Designing a minibinder against an Escallonia pectinesterase inhibitor domain

A tryptophan, the only one in the target, sits in a helix among aliphatic, polar and charged side chains. The target is a pectinesterase inhibitor domain-containing protein from Escallonia, and the sequence shown may be a single domain of it. The binder is a 90-residue minibinder. Every structure and outcome here is computed, and no affinity has been measured.

Target sequence: MYHDLCVSSLKSNPKSAGADVKGLARIILELFLDAAKDNRVQVKKLLRGATDPAIQQCLDVCSDEYASAINVWIPLAFKYLELNSIPDAITEVSNASGDAETCEESFGELSRPSPLTANNNNVLHLGKIAEDIMSTL

Starting binder: MSKRKILQKILAGFINVIREEAQAENGEDSDEGDEVDDEEYNKLLDKLLDKIEELNKEVDGMDEEEVKEKAQEAMKEFAKLFAEYLKAQQ

Swaps are always made in the binder. Each variant is built on the current lead, initially the starting design, and is compared with it.

1. With R4N+E32I+E35Y, predicted binding comes out weaker than for the starting design. Position 4 lies in the binder's first helix, while 32 and 35 lie in the acidic loop that follows it. Neither the start nor the variant can be placed reliably on the target, so there are no contacts to explain the drop. The swaps are set aside.

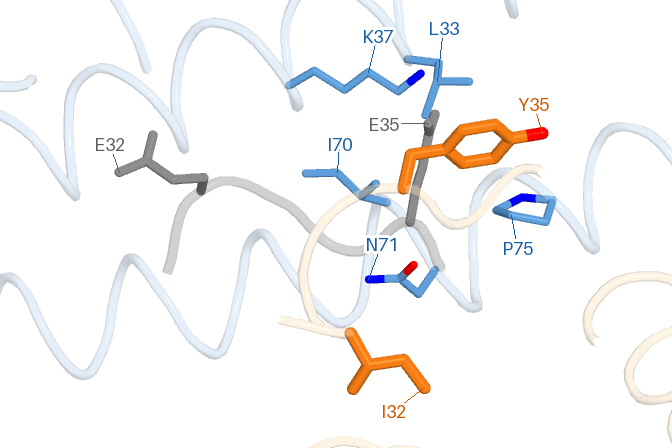
E35Y and E32I near target L33, K37, I70, N71 and P75, with the old binder laid onto the new pose; in the close-ups, old side chains are gray, new ones orange and target residues blue. These views use one predicted model apiece and draw its polar contacts as dashes; only those that persist from model to model count as bonds in the text.

2. What D34E produces is weaker predicted binding. The swap lengthens a loop side chain by one methylene and keeps its negative charge. The binder's placement remains uncertain, leaving the cause unknown, and D34 stays.

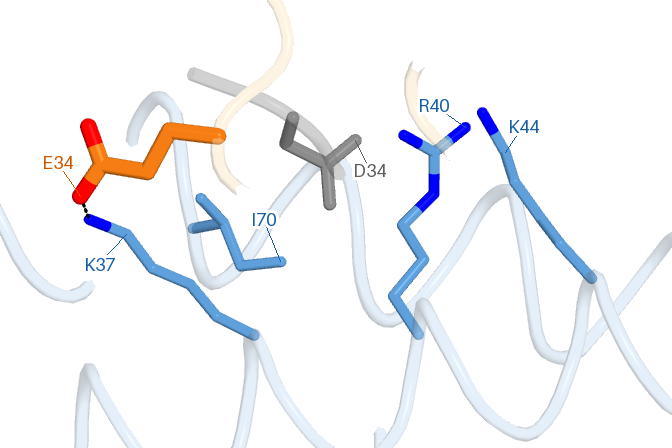
D34E, shown with target K37, R40, K44 and I70.

3. Following Q8Y, the binder is expected to hold the target less tightly. An aromatic ring replaces an amide in helix 1, but no dependable binding mode emerges from which to judge its fit. Q8 is retained.

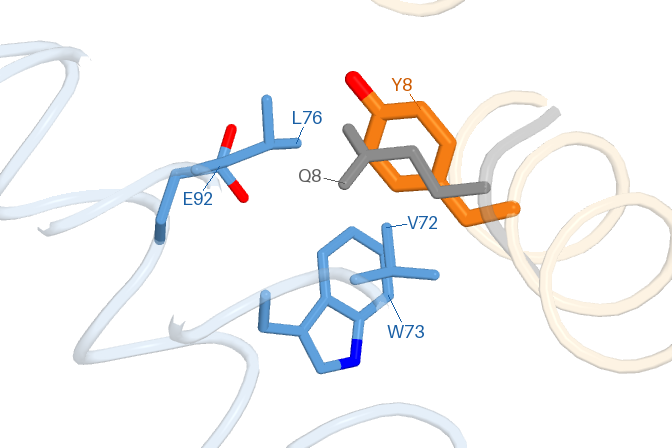
Q8Y, shown with target V72, W73, L76 and E92.

4. With R4E+K5V+E32R, modelled binding comes out weaker than for the current lead. These swaps strip positive charge from the start of helix 1 and add some to the loop. The complex is again too uncertain to interpret, and the starting design remains the current lead.

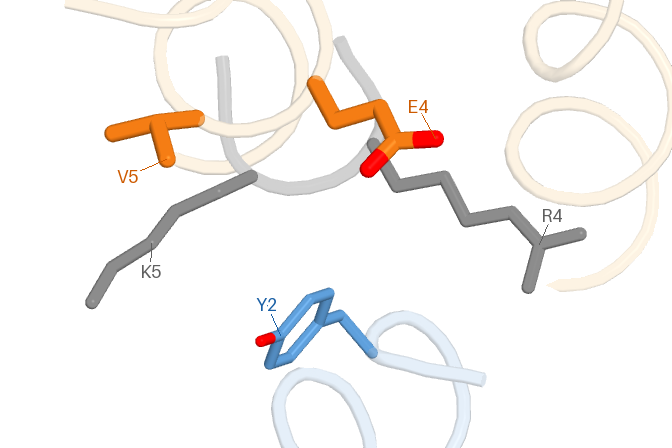
R4E and K5V near target Y2, with the old binder laid onto the new pose.

5. What G33S produces is tighter predicted binding. The binder now has a credible position on the target, in which the new loop serine just grazes target V41 and K44. So light a touch hardly explains the gain. Serine allows fewer backbone conformations than glycine, so it may help by restraining the loop. G33S is carried forward.

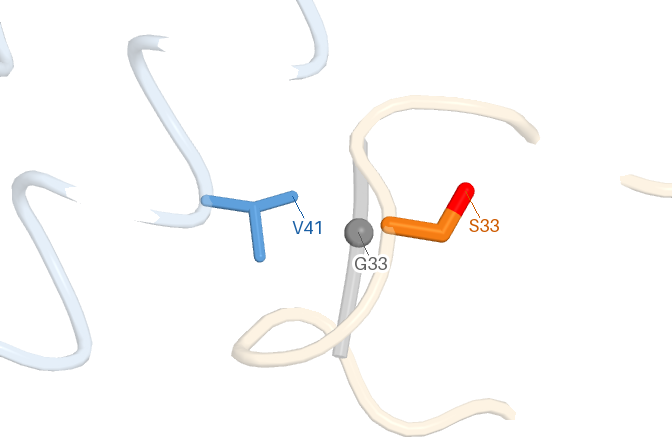
G33S, shown with target V41.

6. Following E53I, the binder is predicted to grip the target far more tightly. In helix 2, the glutamate lay against target Y80 and L83. Isoleucine keeps those neighbours and also reaches target L76 and K79. Leucines, a tyrosine ring and the hydrocarbon stem of a lysine make a largely greasy patch, which probably suits a branched nonpolar side chain much better than a carboxylate that costs energy to dehydrate.

The gain comes despite losses elsewhere: binder A12 leaves target S68, binder I15 leaves target N71, and the backbone hydrogen bond between binder S30 and target K44 disappears. This variant becomes the current lead.

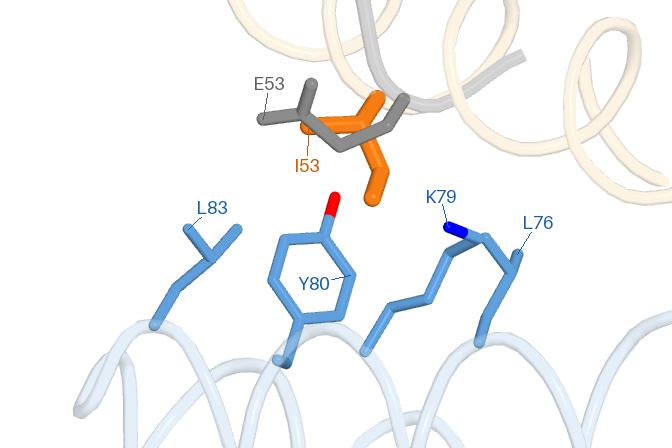
E53I, shown with target L76, K79, Y80 and L83.

7. With E20D+D34L+D46T+L49V, computed binding comes out far weaker than for the current lead. Binder position 20 keeps its salt bridge to target R40. In the loop, D34 lay along target K37 and R40 and paired with the charges of R40 and K44, whereas leucine finds no lasting partner. In helix 2, T46 gives up the aspartate's salt bridge to target K79. The smaller V49 still meets target L76 and picks up P75, but loses V72 and K79. Both polar and nonpolar contacts suffer, so no single swap can be blamed, and none is kept.

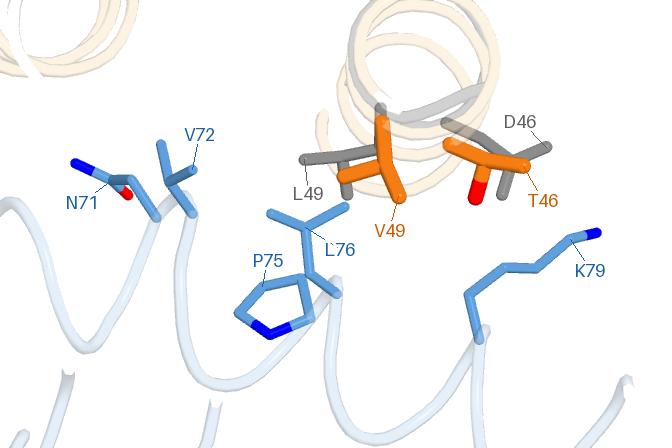
L49V and D46T, shown with target N71, V72, P75, L76 and K79.

8. What Q8K produces is weaker predicted binding. Binder Q8 rests on target W73 and hydrogen-bonds to target E92. Lysine stays on the tryptophan and forms a salt bridge with E92, which looks attractive locally. However, nearby binder R4 loses its salt bridge to target D88. One possible reading is that a second positive side chain disturbs the arginine's hold on this acidic patch, so that one ion pair is gained at the cost of another. Q8 stays.

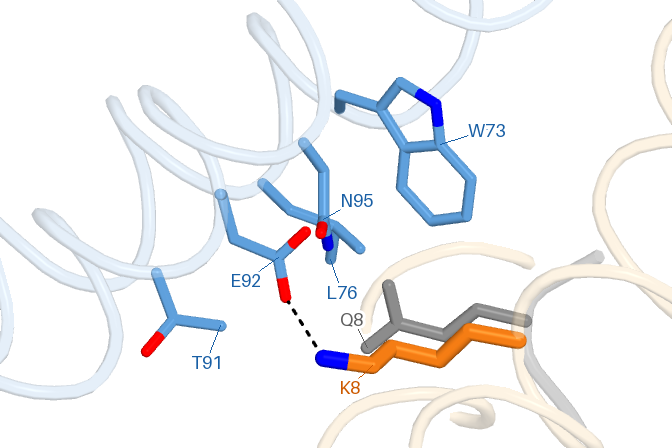
Q8K, shown with target W73, L76, T91, E92 and N95.

9. Following I15Q+N16I+E35D+L49D, the binder is expected to bind far less tightly, and it no longer has a reliable placement. In the current lead, binder I15 touches target V72, while N16 sits against target A67 and hydrogen-bonds to S68 and N71. Binder E35 pairs with target K37, and L49 covers target V72, L76 and K79. The swaps put polar groups at hydrophobic contacts and remove an amide from a hydrogen-bonding site. Either mismatch could be costly, but their shares cannot be separated. The current lead stands.

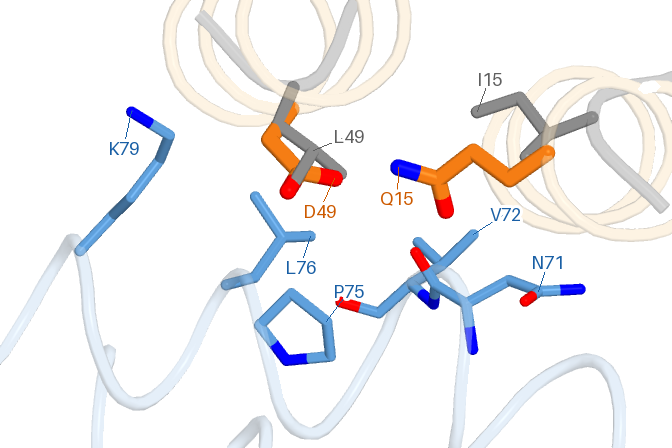
L49D and I15Q near target N71, V72, P75, L76 and K79, with the variant laid onto the earlier design's pose.

10. With D31E, predicted binding comes out about equal to that of the current lead. Either acid in this loop position lies against target R48 and forms a salt bridge with it, so side-chain length seems to matter little. Binder R4 also gains contact with target D88 and an ion pair with E92, without a clear net benefit. The swap is not adopted here.

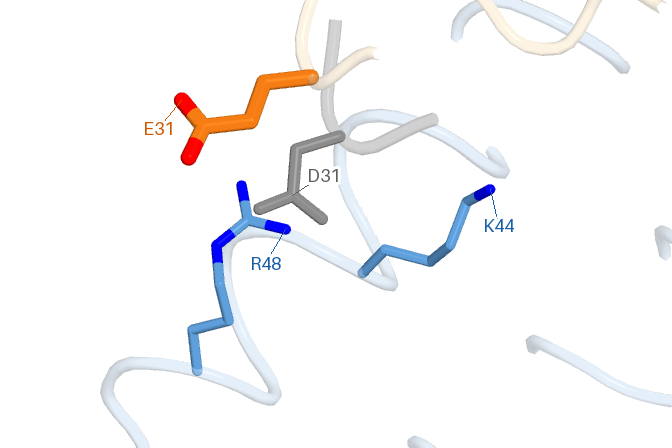
D31E, shown with target K44 and R48.

11. What K5L+R19S+D31E+D46S produces is tighter modelled binding. Binder position 5 moves from target N95 to W73, whose broad ring is a natural partner for leucine. S19 only skims target N71, to which the arginine had hydrogen-bonded. E31 maintains the pairing with target R48, and S46 replaces the salt bridge to target K79 with a hydrogen bond. Binder R4 gains contacts with target Y80 and D88 and a salt bridge to E92.

D31E alone brought much the same change at R4 with no improvement, so the benefit probably involves the other swaps, though none is isolated. All four enter the current lead.

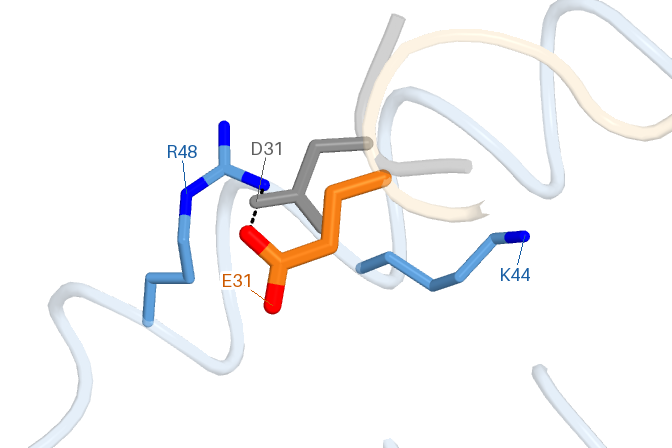
D31E, shown with target K44 and R48.

12. Following R4Q+L5V+Q8K, the binder is predicted to hold the target less tightly. Binder R4 lay against target Y80 and D88 and formed salt bridges with D88 and E92; neutral glutamine makes no persistent contact. The shorter V5 falls away from target W73. K8 again rests on W73 and pairs with E92, and farther off, binder D34 slips from target K37. Q8K was already unfavorable alone, so the arginine's loss is only one plausible contributor. The variant is dropped.

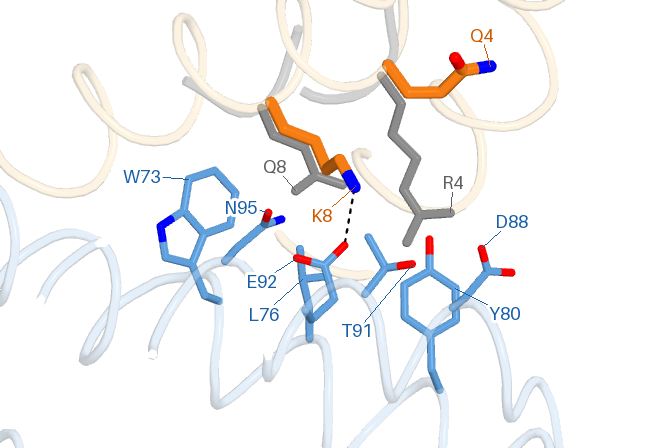
Q8K and R4Q, shown with target W73, L76, Y80, D88, T91, E92 and N95.

13. With I15L, computed binding comes out weaker than for the current lead. Isoleucine in helix 1 sits against target V72, whereas leucine only brushes N71 and V72. Binder A12 also loses target W73, and binder R4 loses target Y80. The two side chains have the same size and similar hydrophobicity, which points to shape: isoleucine branches closer to the backbone and may seat the helix better. I15 stays.

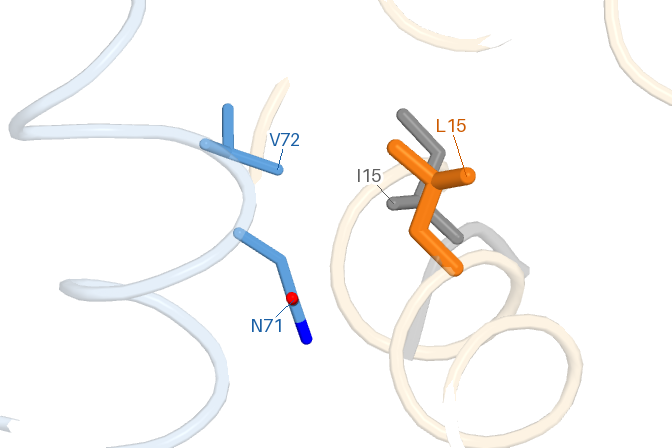
I15L, shown with target N71 and V72.

14. What E28Q+D34V+E35V produces is tighter predicted binding. All three swaps remove acids from the loop. Position 28 has no regular target partner before or after. V34 gives up the salt bridges to target R40 and K44, but stays against K37 and R40 and adds V41. V35 keeps contact with target K37 without the ion pair. Binder S33 gains a backbone hydrogen bond to target K44, while binder R4 loses target Y80 and binder L49 loses target P75.

Exposed salt bridges can be worth little, and compact valines may do better against V41 and the nonpolar stems of the basic residues. Greasiness alone may not suffice, since L34 made no lasting contact in variant 7. The three swaps are carried forward together, with the credit unassigned.

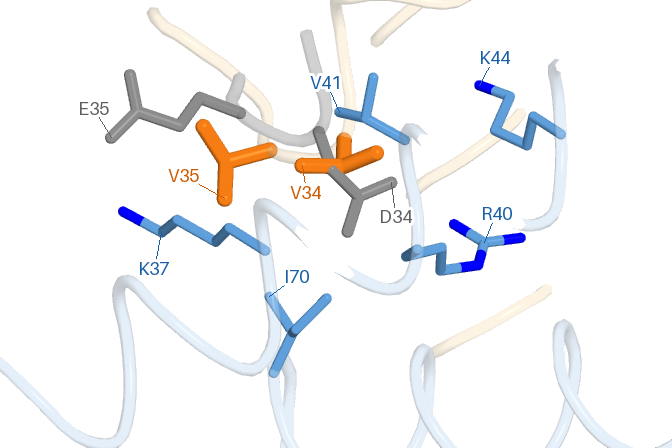
D34V and E35V, shown with target K37, R40, V41, K44 and I70.

15. Following E31L, the binder is expected to bind about as tightly as the current lead. Leucine still lies along target R48 but cannot form the salt bridge. Since aspartate, glutamate and leucine all fare similarly, this loop position appears tolerant and its charge dispensable. E31 is retained.

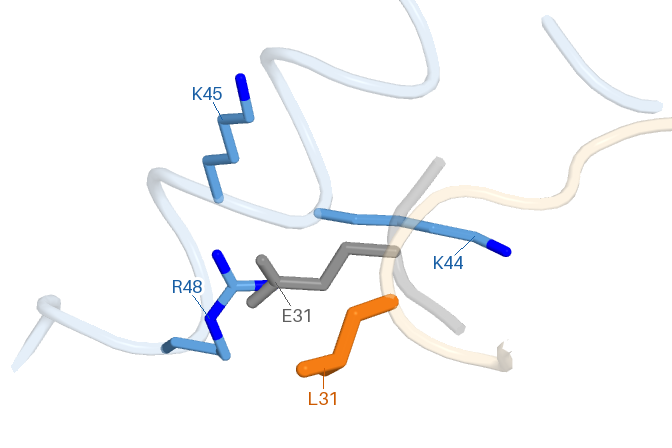
E31L, shown with target K44, K45 and R48.

16. With L5H+Q8H+L49F+N56V, predicted binding comes out far weaker than for the current lead. Binder L5 by now only grazes target W73 and N95, and histidine grazes just N95. H8 reproduces the glutamine's contact with W73 and its hydrogen bond to E92. F49 keeps target V72, L76 and K79 and adds P75, while V56 loses the asparagine's hydrogen bond to target Y80.

Elsewhere, binder K9, I15 and I52 lose target W73, N71 and L76, respectively. The bulky phenylalanine may wedge the helices away from the surface, but it is not tested alone. None of the swaps is kept.

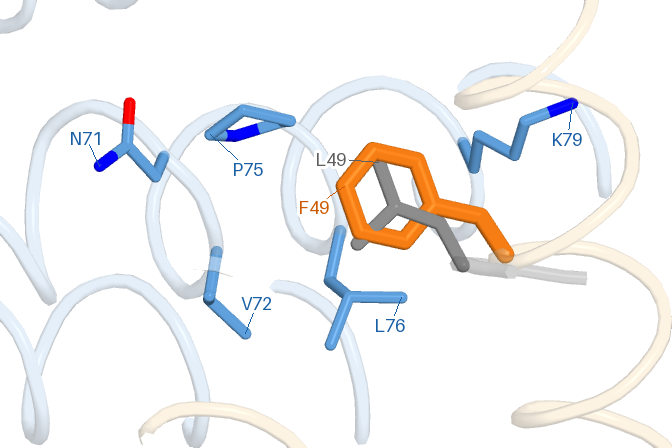
L49F, shown with target N71, V72, P75, L76 and K79.

17. What Q8E+S19A+A24K produces is essentially unaltered predicted binding. E8 stays on target W73 and hydrogen-bonds to N95, but brings a negative charge close to target E92. A19 skims target N71 as serine did, and position 24 has no consistent contact either way. Binder L49 regains target P75, while binder I15 loses target N71 and binder E20 loses its salt bridge to target R40. Gains and losses may cancel, and the current lead is unchanged.

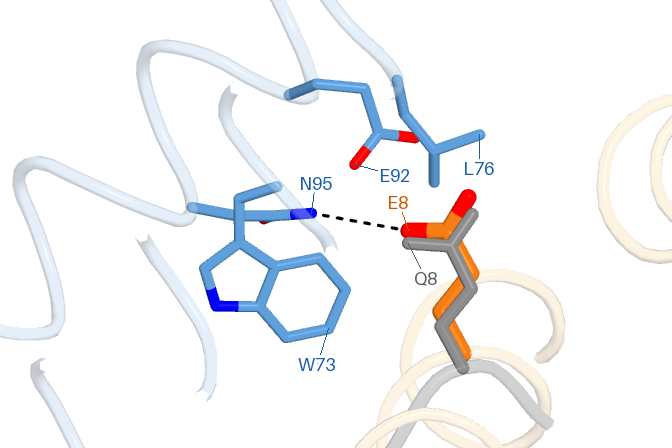
Q8E, shown with target W73, L76, E92 and N95.

The best design overall is variant 14, which carries K5L+R19S+E28Q+D31E+G33S+D34V+E35V+D46S+E53I. Its predicted binding is far stronger than that of the start, and its interface is modelled with confidence.

Final binder: MSKRLILQKILAGFINVISEEAQAENGQDSEESVVVDDEEYNKLLSKLLDKIIELNKEVDGMDEEEVKEKAQEAMKEFAKLFAEYLKAQQ

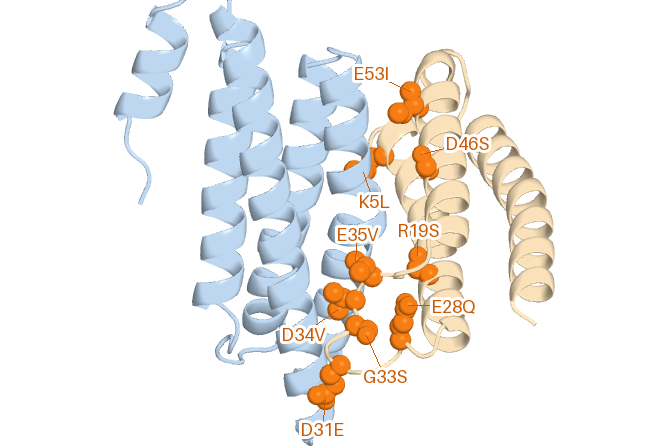
The whole final complex, with the target pale blue, the binder pale orange and the side chains that differ from the start as orange spheres.

The predictions favor hydrophobic cover for the target surface running from V72 and W73 to L76, K79, Y80 and L83. The clearest evidence is for isoleucine rather than glutamate at binder position 53, accompanied in helix 2 by L49 and I52. In helix 1, I15 fits target V72 better than leucine does, and Q8, K9 and A12 surround target W73.

Around this core, the favored design has polar partners: binder R4 for target D88 and E92, Q8 for E92, N16 for S68 and N71, E20 for R40, S46 and D50 for K79, and N56 for Y80. Few of these are tested singly. In the loop, the predictions favor serine over glycine at 33 and, as part of a combined change, valines at 34 and 35 against the target's K37, R40 and V41. The charge at binder position 31 appears optional.

The swaps to avoid on these predictions are lysine at 8, leucine at 15 and a return to glutamate at 53. Replacing R4, N16, L49 or N56 also looks risky, though those swaps appear only in combinations. On this target, a well-fitted nonpolar side chain seems a better prospect than an extra salt bridge.